Student: The target is the MGS-like domain of the bifunctional purine biosynthesis protein PurH from Listeria monocytogenes serotype 4b: MKRALISVSDKNGIVPFAEKLVELGVEIISTGGTKAAFEQAGVPVTGIEEVTEFPEMLDGRVKTLHPAIHGGLLARRDTAEHMEAIAAHDIKPIDLVVVNLYPFQETIQKSGVTLEEAIENIDIGGPSMLRSAAKNYAAVTVVV

The starting design is a 63-residue minibinder: GRFYNKMLKEFKKIGGDAKELKYLLKKDKSKSKNPEELIEYLEFVQYVQKKDPLLFIRMILNQ

Predicted starting complex, target first:
Amino acid sequence: MKRALISVSDKNGIVPFAEKLVELGVEIISTGGTKAAFEQAGVPVTGIEEVTEFPEMLDGRVKTLHPAIHGGLLARRDTAEHMEAIAAHDIKPIDLVVVNLYPFQETIQKSGVTLEEAIENIDIGGPSMLRSAAKNYAAVTVVV
Amino acid sequence: GRFYNKMLKEFKKIGGDAKELKYLLKKDKSKSKNPEELIEYLEFVQYVQKKDPLLFIRMILNQ
Repeated sequence: MKRALISVSDKNGIVPFAEKLVELGVEIISTGGTKAAFEQAGVPVTGIEEVTEFPEMLDGRVKTLHPAIHGGLLARRDTAEHMEAIAAHDIKPIDLVVVNLYPFQETIQKSGVTLEEAIENIDIGGPSMLRSAAKNYAAVTVVV
Repeated sequence: GRFYNKMLKEFKKIGGDAKELKYLLKKDKSKSKNPEELIEYLEFVQYVQKKDPLLFIRMILNQ
């Protein structure tokens, strides 16, 4: 296990967890508020934008939806053609995905939630990464 | 809850029992924010990933 993508809505405990992963030699990739929390705590972190070489767009709606992320998740480690393909594009494997999908369920249960708040808590990137990791279950661990 | 019952059902299919699952879930601290417990949960998830891939996939996709 060399590389983890961590993007969580509930950040309780995530910084000490990431510190343990770094002690084990795991590189941390993150984005948004999760990345900011790691930076504030001094945890070494690589931004998604550095991995994709593509900026976050549309108020964060497009950040992990990129071949550099999903190629790292989907490449079968036992298939030379897959590993050569991602290497040819400077895509590194992602071995661990840490996400939680809390915001939508908790958002719609809050008193006074607006339609706008509910919509902006519909997560697309997290579920898409979970589907890629599941498709490549032999290579990718998921903690939710 | 519903998740525990689903996990127990699938865990029994690979030869586990309720005591063993409860022991593993006491070490499962994904809902706890203690880093040692989160590492133990990672180890549990890797165990399920290896021993019962379909349960592992269902755990991921039923989020």

What is the site like?

Tutor: It includes the target's helical residues F17, K20, L24, L130 and A134, a strand from T141 to V143, and loop residues such as M1, Y137 and V144. The starting design has no reliable placement on the target. All structures and binding effects here are inferred by computation, not observed.

Student: What happens with the binder mutations L to M at position 42, V to R at position 45 and P to F at position 53?

Tutor: They are predicted to impair binding, so the starting design stays. Neither version docks convincingly, leaving no contacts to explain why.

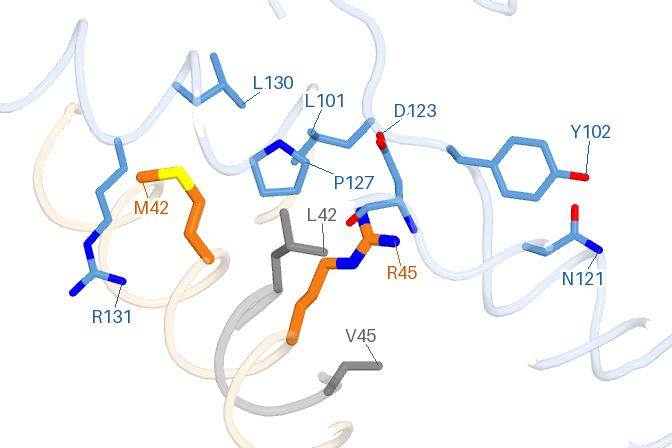
Mutations at positions 42 and 45 near target L101 and L130, with the old binder overlaid on the new pose, old side chains gray, new ones orange and target residues blue. Only one of the repeated predictions is pictured each time, with dashes for its possible hydrogen bonds; only those that persist from model to model count as bonds in the text.

Student: And K to Q at position 29 with P to A at position 35?

Tutor: This variant is superior by the score and becomes the best design so far. A credible pose appears, with binder A35 against target P16, while Q29 makes no consistent contact. Replacing proline may steady helix 3, though the two mutations are not separated.

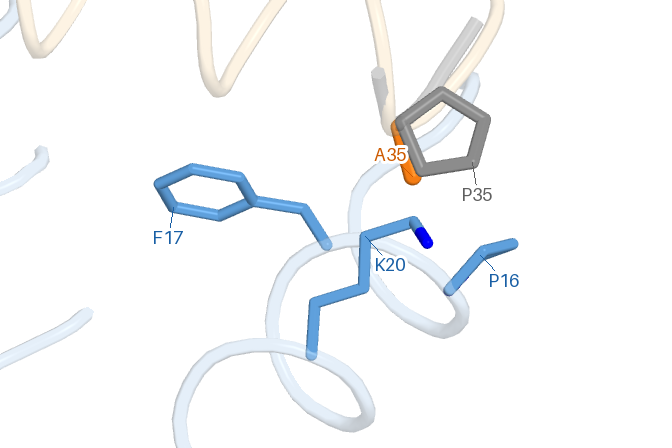
P to A at position 35, near target P16, F17 and K20.

Student: Building on that, what about V to F at position 45 and Q to D at position 49?

Tutor: The pair is predicted to impair binding and is dropped. Beforehand, binder V45 grazes the target strand, and Q49 hydrogen-bonds to target T141 and the backbone of Y137 and V140. Afterward the pose is uncertain. Aspartate is shorter and lacks glutamine's donor group, while phenylalanine may crowd the strand.

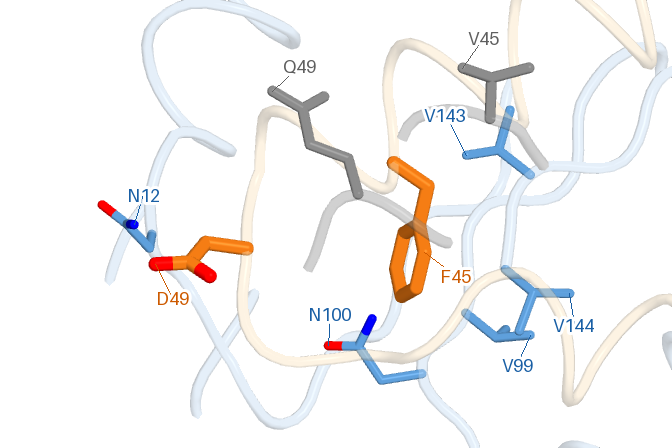
Mutations at positions 45 and 49 near target V143 and V144, with the old binder overlaid on the new pose.

Student: How about A to N at position 35 and Q to W at position 63?

Tutor: Predicted binding is about unchanged, so neither is kept. The pose shifts, and binder N35 only brushes target K20. Binder W63 loses glutamine's packing on target L101, L130 and V144, but new contacts with T141 and V142 may compensate.

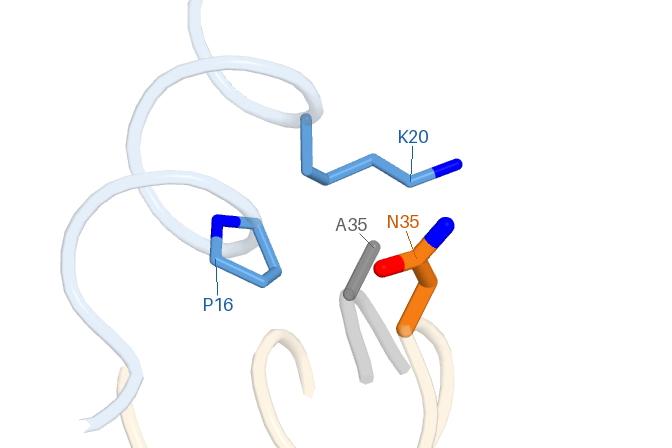
A to N at position 35 near target P16 and K20, with the old binder overlaid on the new pose.

Student: What of S to K at position 30, I to K at position 39 and I to F at position 57?

Tutor: They are predicted to improve binding greatly, and all carry forward. In a shifted pose, binder F57 covers target A134 as well as Y137, plausibly because its ring offers more surface. Binder K39 lies against target L24, whereas isoleucine meets F17 and K20. Binder K30 skims target N12, and binder S32 gains hydrogen bonds to target K20. No single mutation can take the credit.

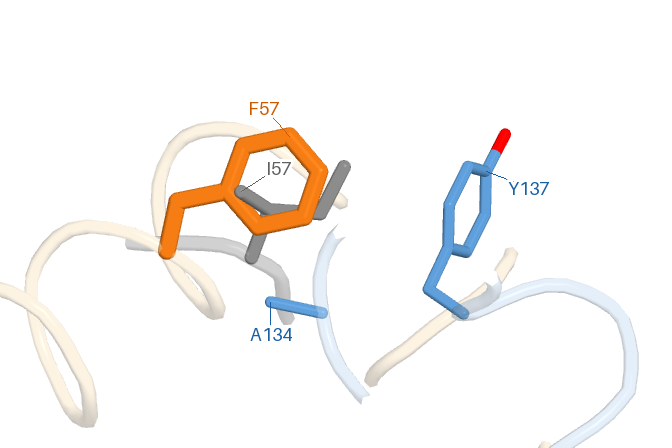
I to F at position 57, near target A134 and Y137.

Student: And S to A at position 32, K to S at position 33 and N to T at position 34?

Tutor: Slightly superior by the score, this becomes the best design so far. Binder A32 loses serine's side-chain hydrogen bond to target K20 but keeps the backbone one, and its two loop neighbors still just graze K20. These contacts do not explain the gain.

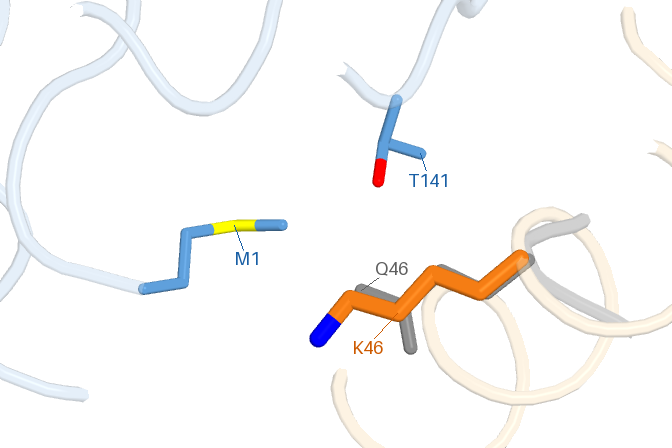
Q to K at position 46, near target M1 and T141.

Student: That variant starts from the design with K30, S32 and Q46. What about the one that precedes it from the same design, with K to S at position 30, S to A at position 32 and Q to K at position 46?

Tutor: It is about level with that design by the score and is not adopted. Binder S30 leaves target N12, and A32 loses serine's hydrogen bonds to target K20. Binder K46 still rests on target T141, without glutamine's hydrogen bond. New helix 2 contacts with target V8 and V144 may offset the losses. The mutations at positions 32, 33 and 34 are the ones carried forward.

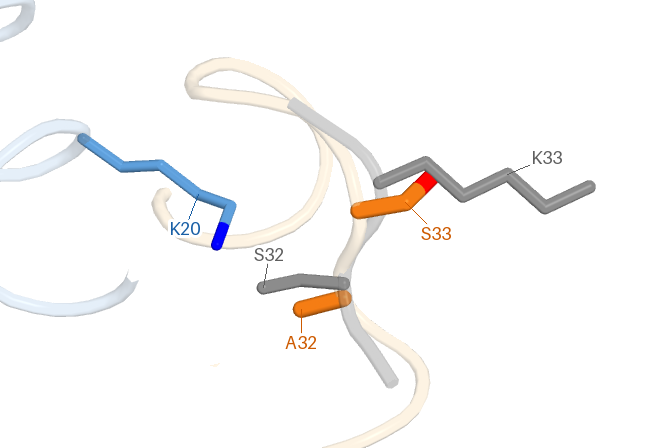
S to A at position 32 and K to S at position 33, near target K20.

Student: What comes of L to V at position 42 and M to W at position 59?

Tutor: The variant is inferior by the score and is discarded. Binder L42 reaches target M1 and L96, whereas the shorter valine reaches only M1. Binder W59 packs more fully on target V144, but binder I60 loses that contact. Either lost reach or added bulk could be responsible.

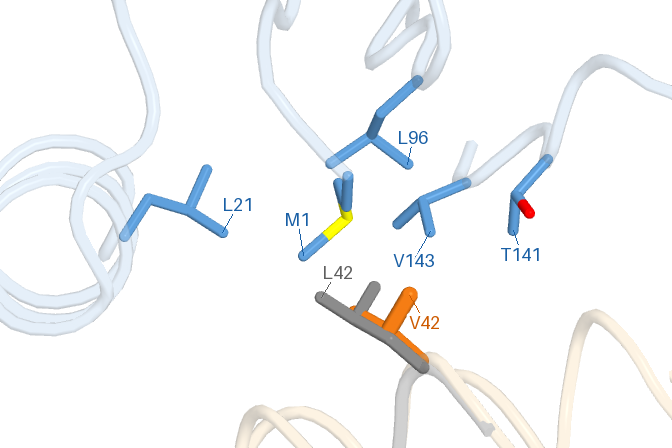
L to V at position 42, near target M1, L21 and L96.

Student: And P to W at position 53, F to I at position 57 and I to Y at position 60?

Tutor: These are predicted to impair binding severely and are rejected. The original helix 4 residues together cover target A134, Y137, V142 and V144; the variant has no dependable pose. The two enlarged side chains may not fit that surface.

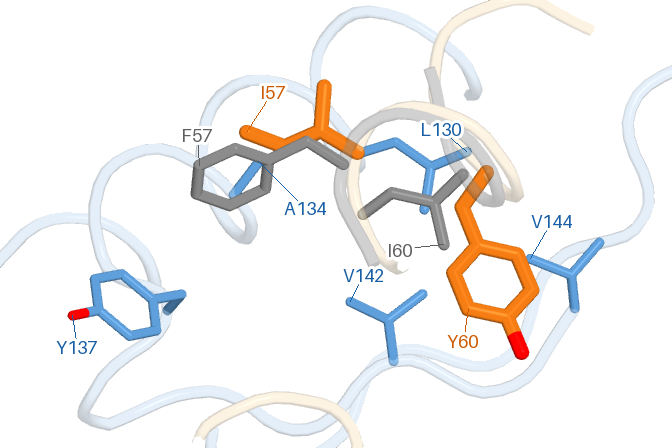
Mutations at positions 57 and 60, near target A134, Y137, V142 and V144.

Student: How does D to Y at position 28, T to S at position 34 and L to F at position 61 fare?

Tutor: It roughly ties by the score and is not kept. Binder positions 28 and 34 remain peripheral, and F61 meets target L130, R131 and A134 just as leucine does, suggesting either hydrophobic side chain serves.

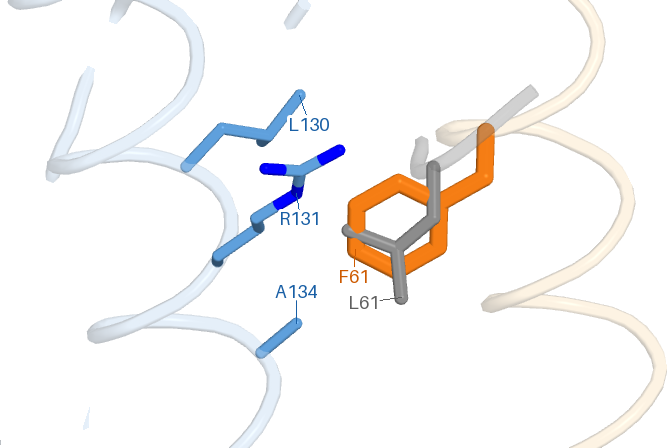
L to F at position 61, near target L130, R131 and A134.

Student: What about S to G at position 33, E to K at position 36 and F to L at position 57?

Tutor: Predicted binding hardly moves, and the best design so far stands. Binder positions 33 and 36 still make little or no contact. Binder L57 keeps target A134 but loses Y137, so an aromatic ring seems dispensable here.

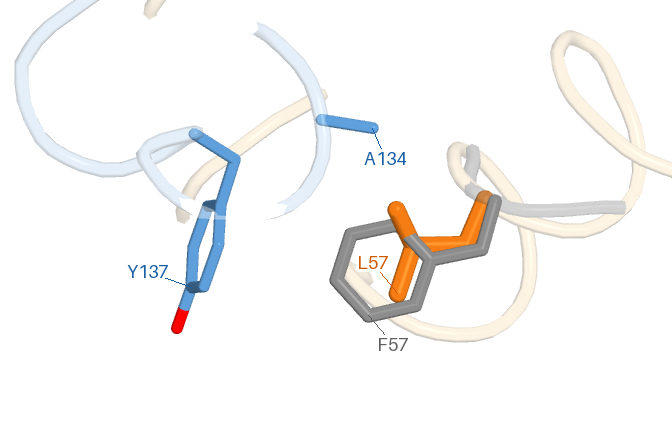
F to L at position 57, near target A134 and Y137.

Student: And K to S at position 22 with L to F at position 61?

Tutor: The score is much the same, so neither stays. Binder S22 loses lysine's packing on target V144, apparently cheaply, while F61 retains leucine's partners.

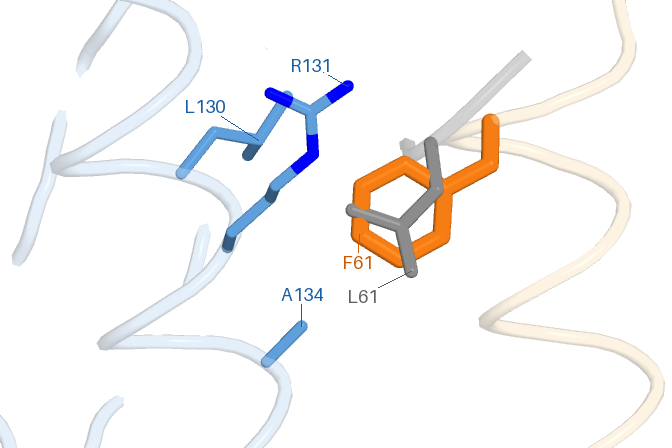
L to F at position 61, beside target L130, R131 and A134.

Student: What follows from V to Y at position 45 and Q to W at position 49?

Tutor: That variant is far inferior by the score and is dropped. Binder V45 sits on target T141, and binder Q49 hydrogen-bonds to the target backbone at Y137, V140 and V142. With both replaced, no reliable pose remains. Large rings probably crowd the strand, and tryptophan cannot both donate and accept hydrogen bonds as an amide does.

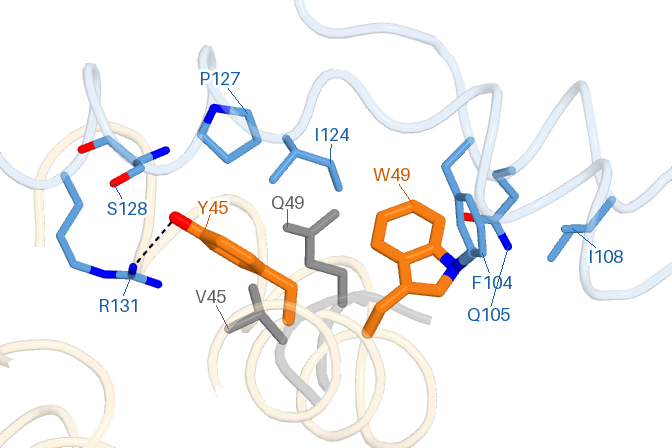
Mutations at positions 45 and 49 near target F104 and I124, with the old binder overlaid on the new pose.

Student: How about K to I at position 6, K to F at position 27 and Q to K at position 29?

Tutor: Together they are predicted to impair binding, so none is kept. Binder F27 gains target G13 and F17, binder position 29 trades target F17 for G13 and P16, and position 6 stays uninvolved. Helix 4 loses contacts with target V144 and L130, which may outweigh the gains.

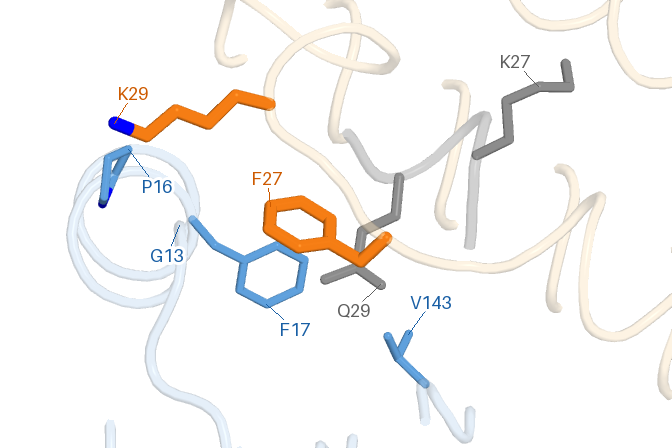
Mutations at positions 27 and 29 near target G13, P16 and F17, with the old binder overlaid on the new pose.

Student: And A to Q at position 32, F to W at position 56 and I to F at position 60?

Tutor: By the score this is far inferior, and it is set aside. All three keep their contacts, and binder F60 adds target L130 while binder L61 loses it. Crowding is possible, but the contacts do not explain so large a drop.

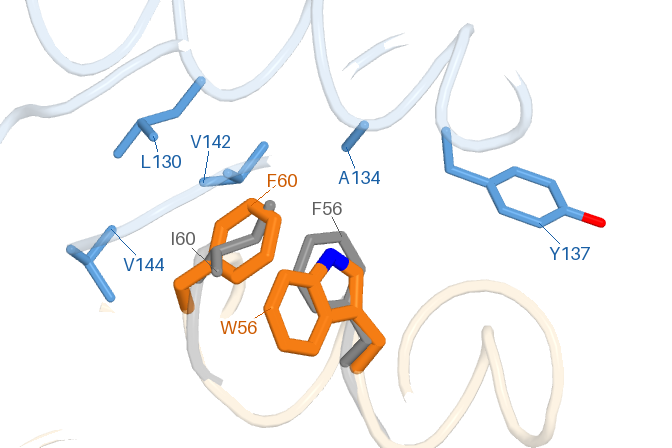
Mutations at positions 56 and 60, near target L130, A134, V142 and V144.

Student: What of Y to F at position 4, K to T at position 51 and L to F at position 61?

Tutor: No appreciable change in binding is predicted, and nothing carries forward. Binder positions 4 and 51 have no lasting target contact either way, and F61 again occupies leucine's patch.

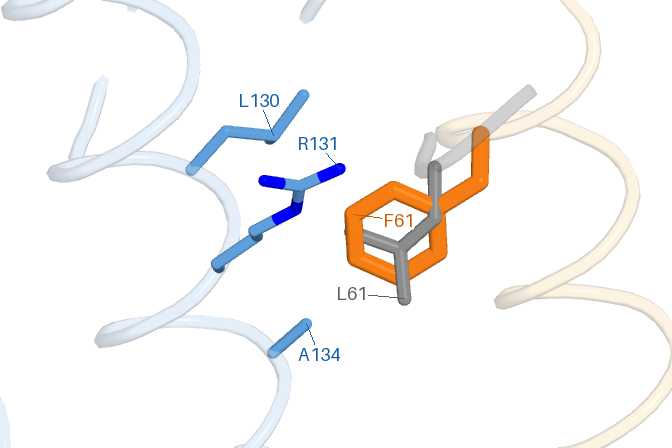
L to F at position 61, with target L130, R131 and A134.

Student: And S to G at position 33 with K to L at position 39?

Tutor: The pair is predicted to impair binding sharply and is rejected. Binder G33 still grazes target K20, but binder L39 only skims target L24, where lysine packs. Helix 3 also loses packing on target K20 and L96. Since G33 is tolerated in an earlier variant, suspicion falls on L39. Lysine may suit this spot by offering a greasy stem and a water-facing charge.

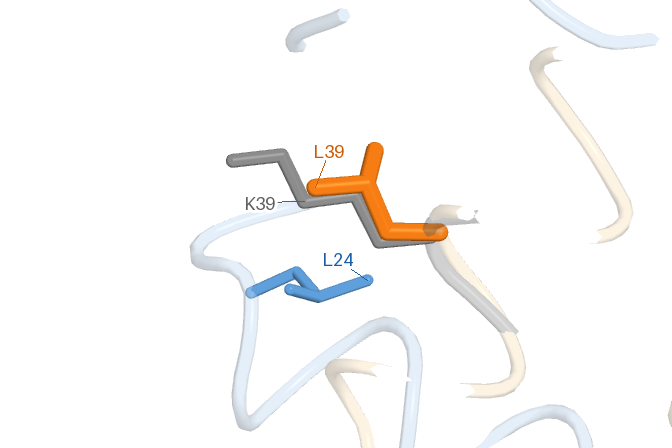
K to L at position 39, near target L24.

Student: What happens with A to Y at position 35 and F to V at position 56?

Tutor: The result is far inferior by the score and is discarded. Binder A35 nestles among target K20, E23 and L24, and binder F56 rests on target V142; the variant cannot be placed confidently. Tyrosine may be too large, valine too short, or both.

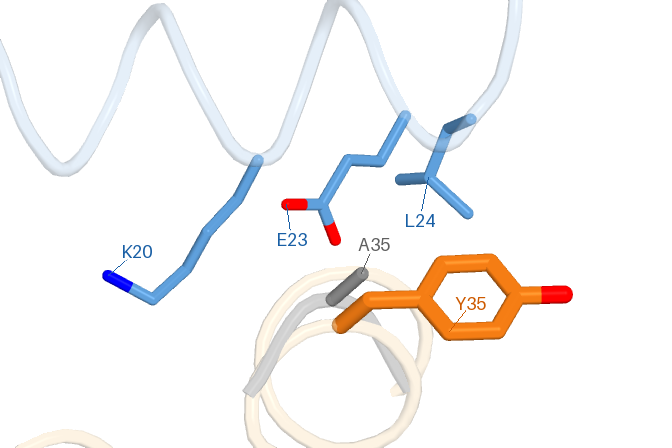
A to Y at position 35, near target K20, E23 and L24.

Student: How about Q to A at position 29, T to S at position 34 and Q to K at position 46?

Tutor: Predicted binding stays about level, so these are not kept. Binder A29 loses target F17, S34 still brushes target K20, and K46 keeps packing on target T141 without the hydrogen bond. Neither lost contact looks essential, though binder Y41 gaining target V143 may compensate.

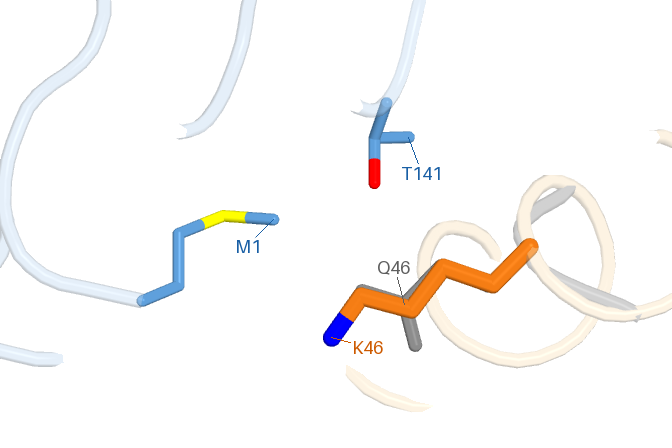
Q to K at position 46, beside target M1 and T141.

Student: Which design is best overall?

Tutor: Far superior to the start by the score, with a confidently predicted interface, it carries Q29, K30, A32, S33, T34, A35, K39 and F57: GRFYNKMLKEFKKIGGDAKELKYLLKKDQKKASTAEELKEYLEFVQYVQKKDPLLFFRMILNQ

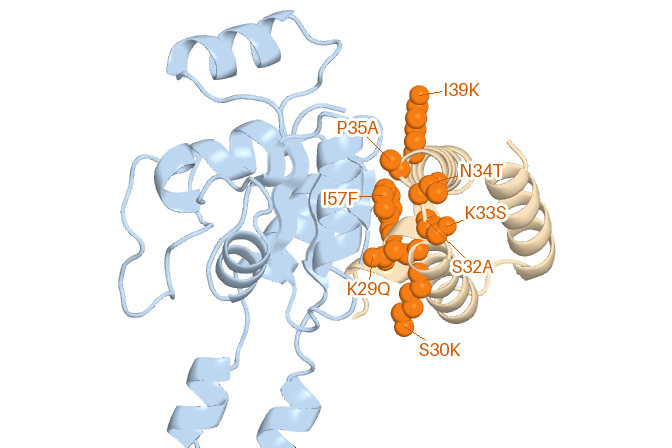
The final complex, with the target pale blue, the binder pale orange and side chains that differ from the start as orange spheres.

Student: So what does this target want from a binder?

Tutor: The predictions favor an interface carried by helices 3 and 4. On helix 3, they favor a small residue at position 35 against target K20, E23 and L24, lysine at 39, and leucine at 42 reaching target M1 and L96. Along the target strand, they favor a compact valine at binder position 45 and glutamine at 49 for hydrogen bonds to the backbone.

On helix 4, they favor binder P53, F56 and I60, with leucine or phenylalanine at 57 and 61, covering target L130, A134, Y137, V142 and V144. They disfavor variants with leucine at 39, valine at 42, or larger aromatic residues at 35, 45, 49, 53, 56 or 60, although each of those mutations comes with others.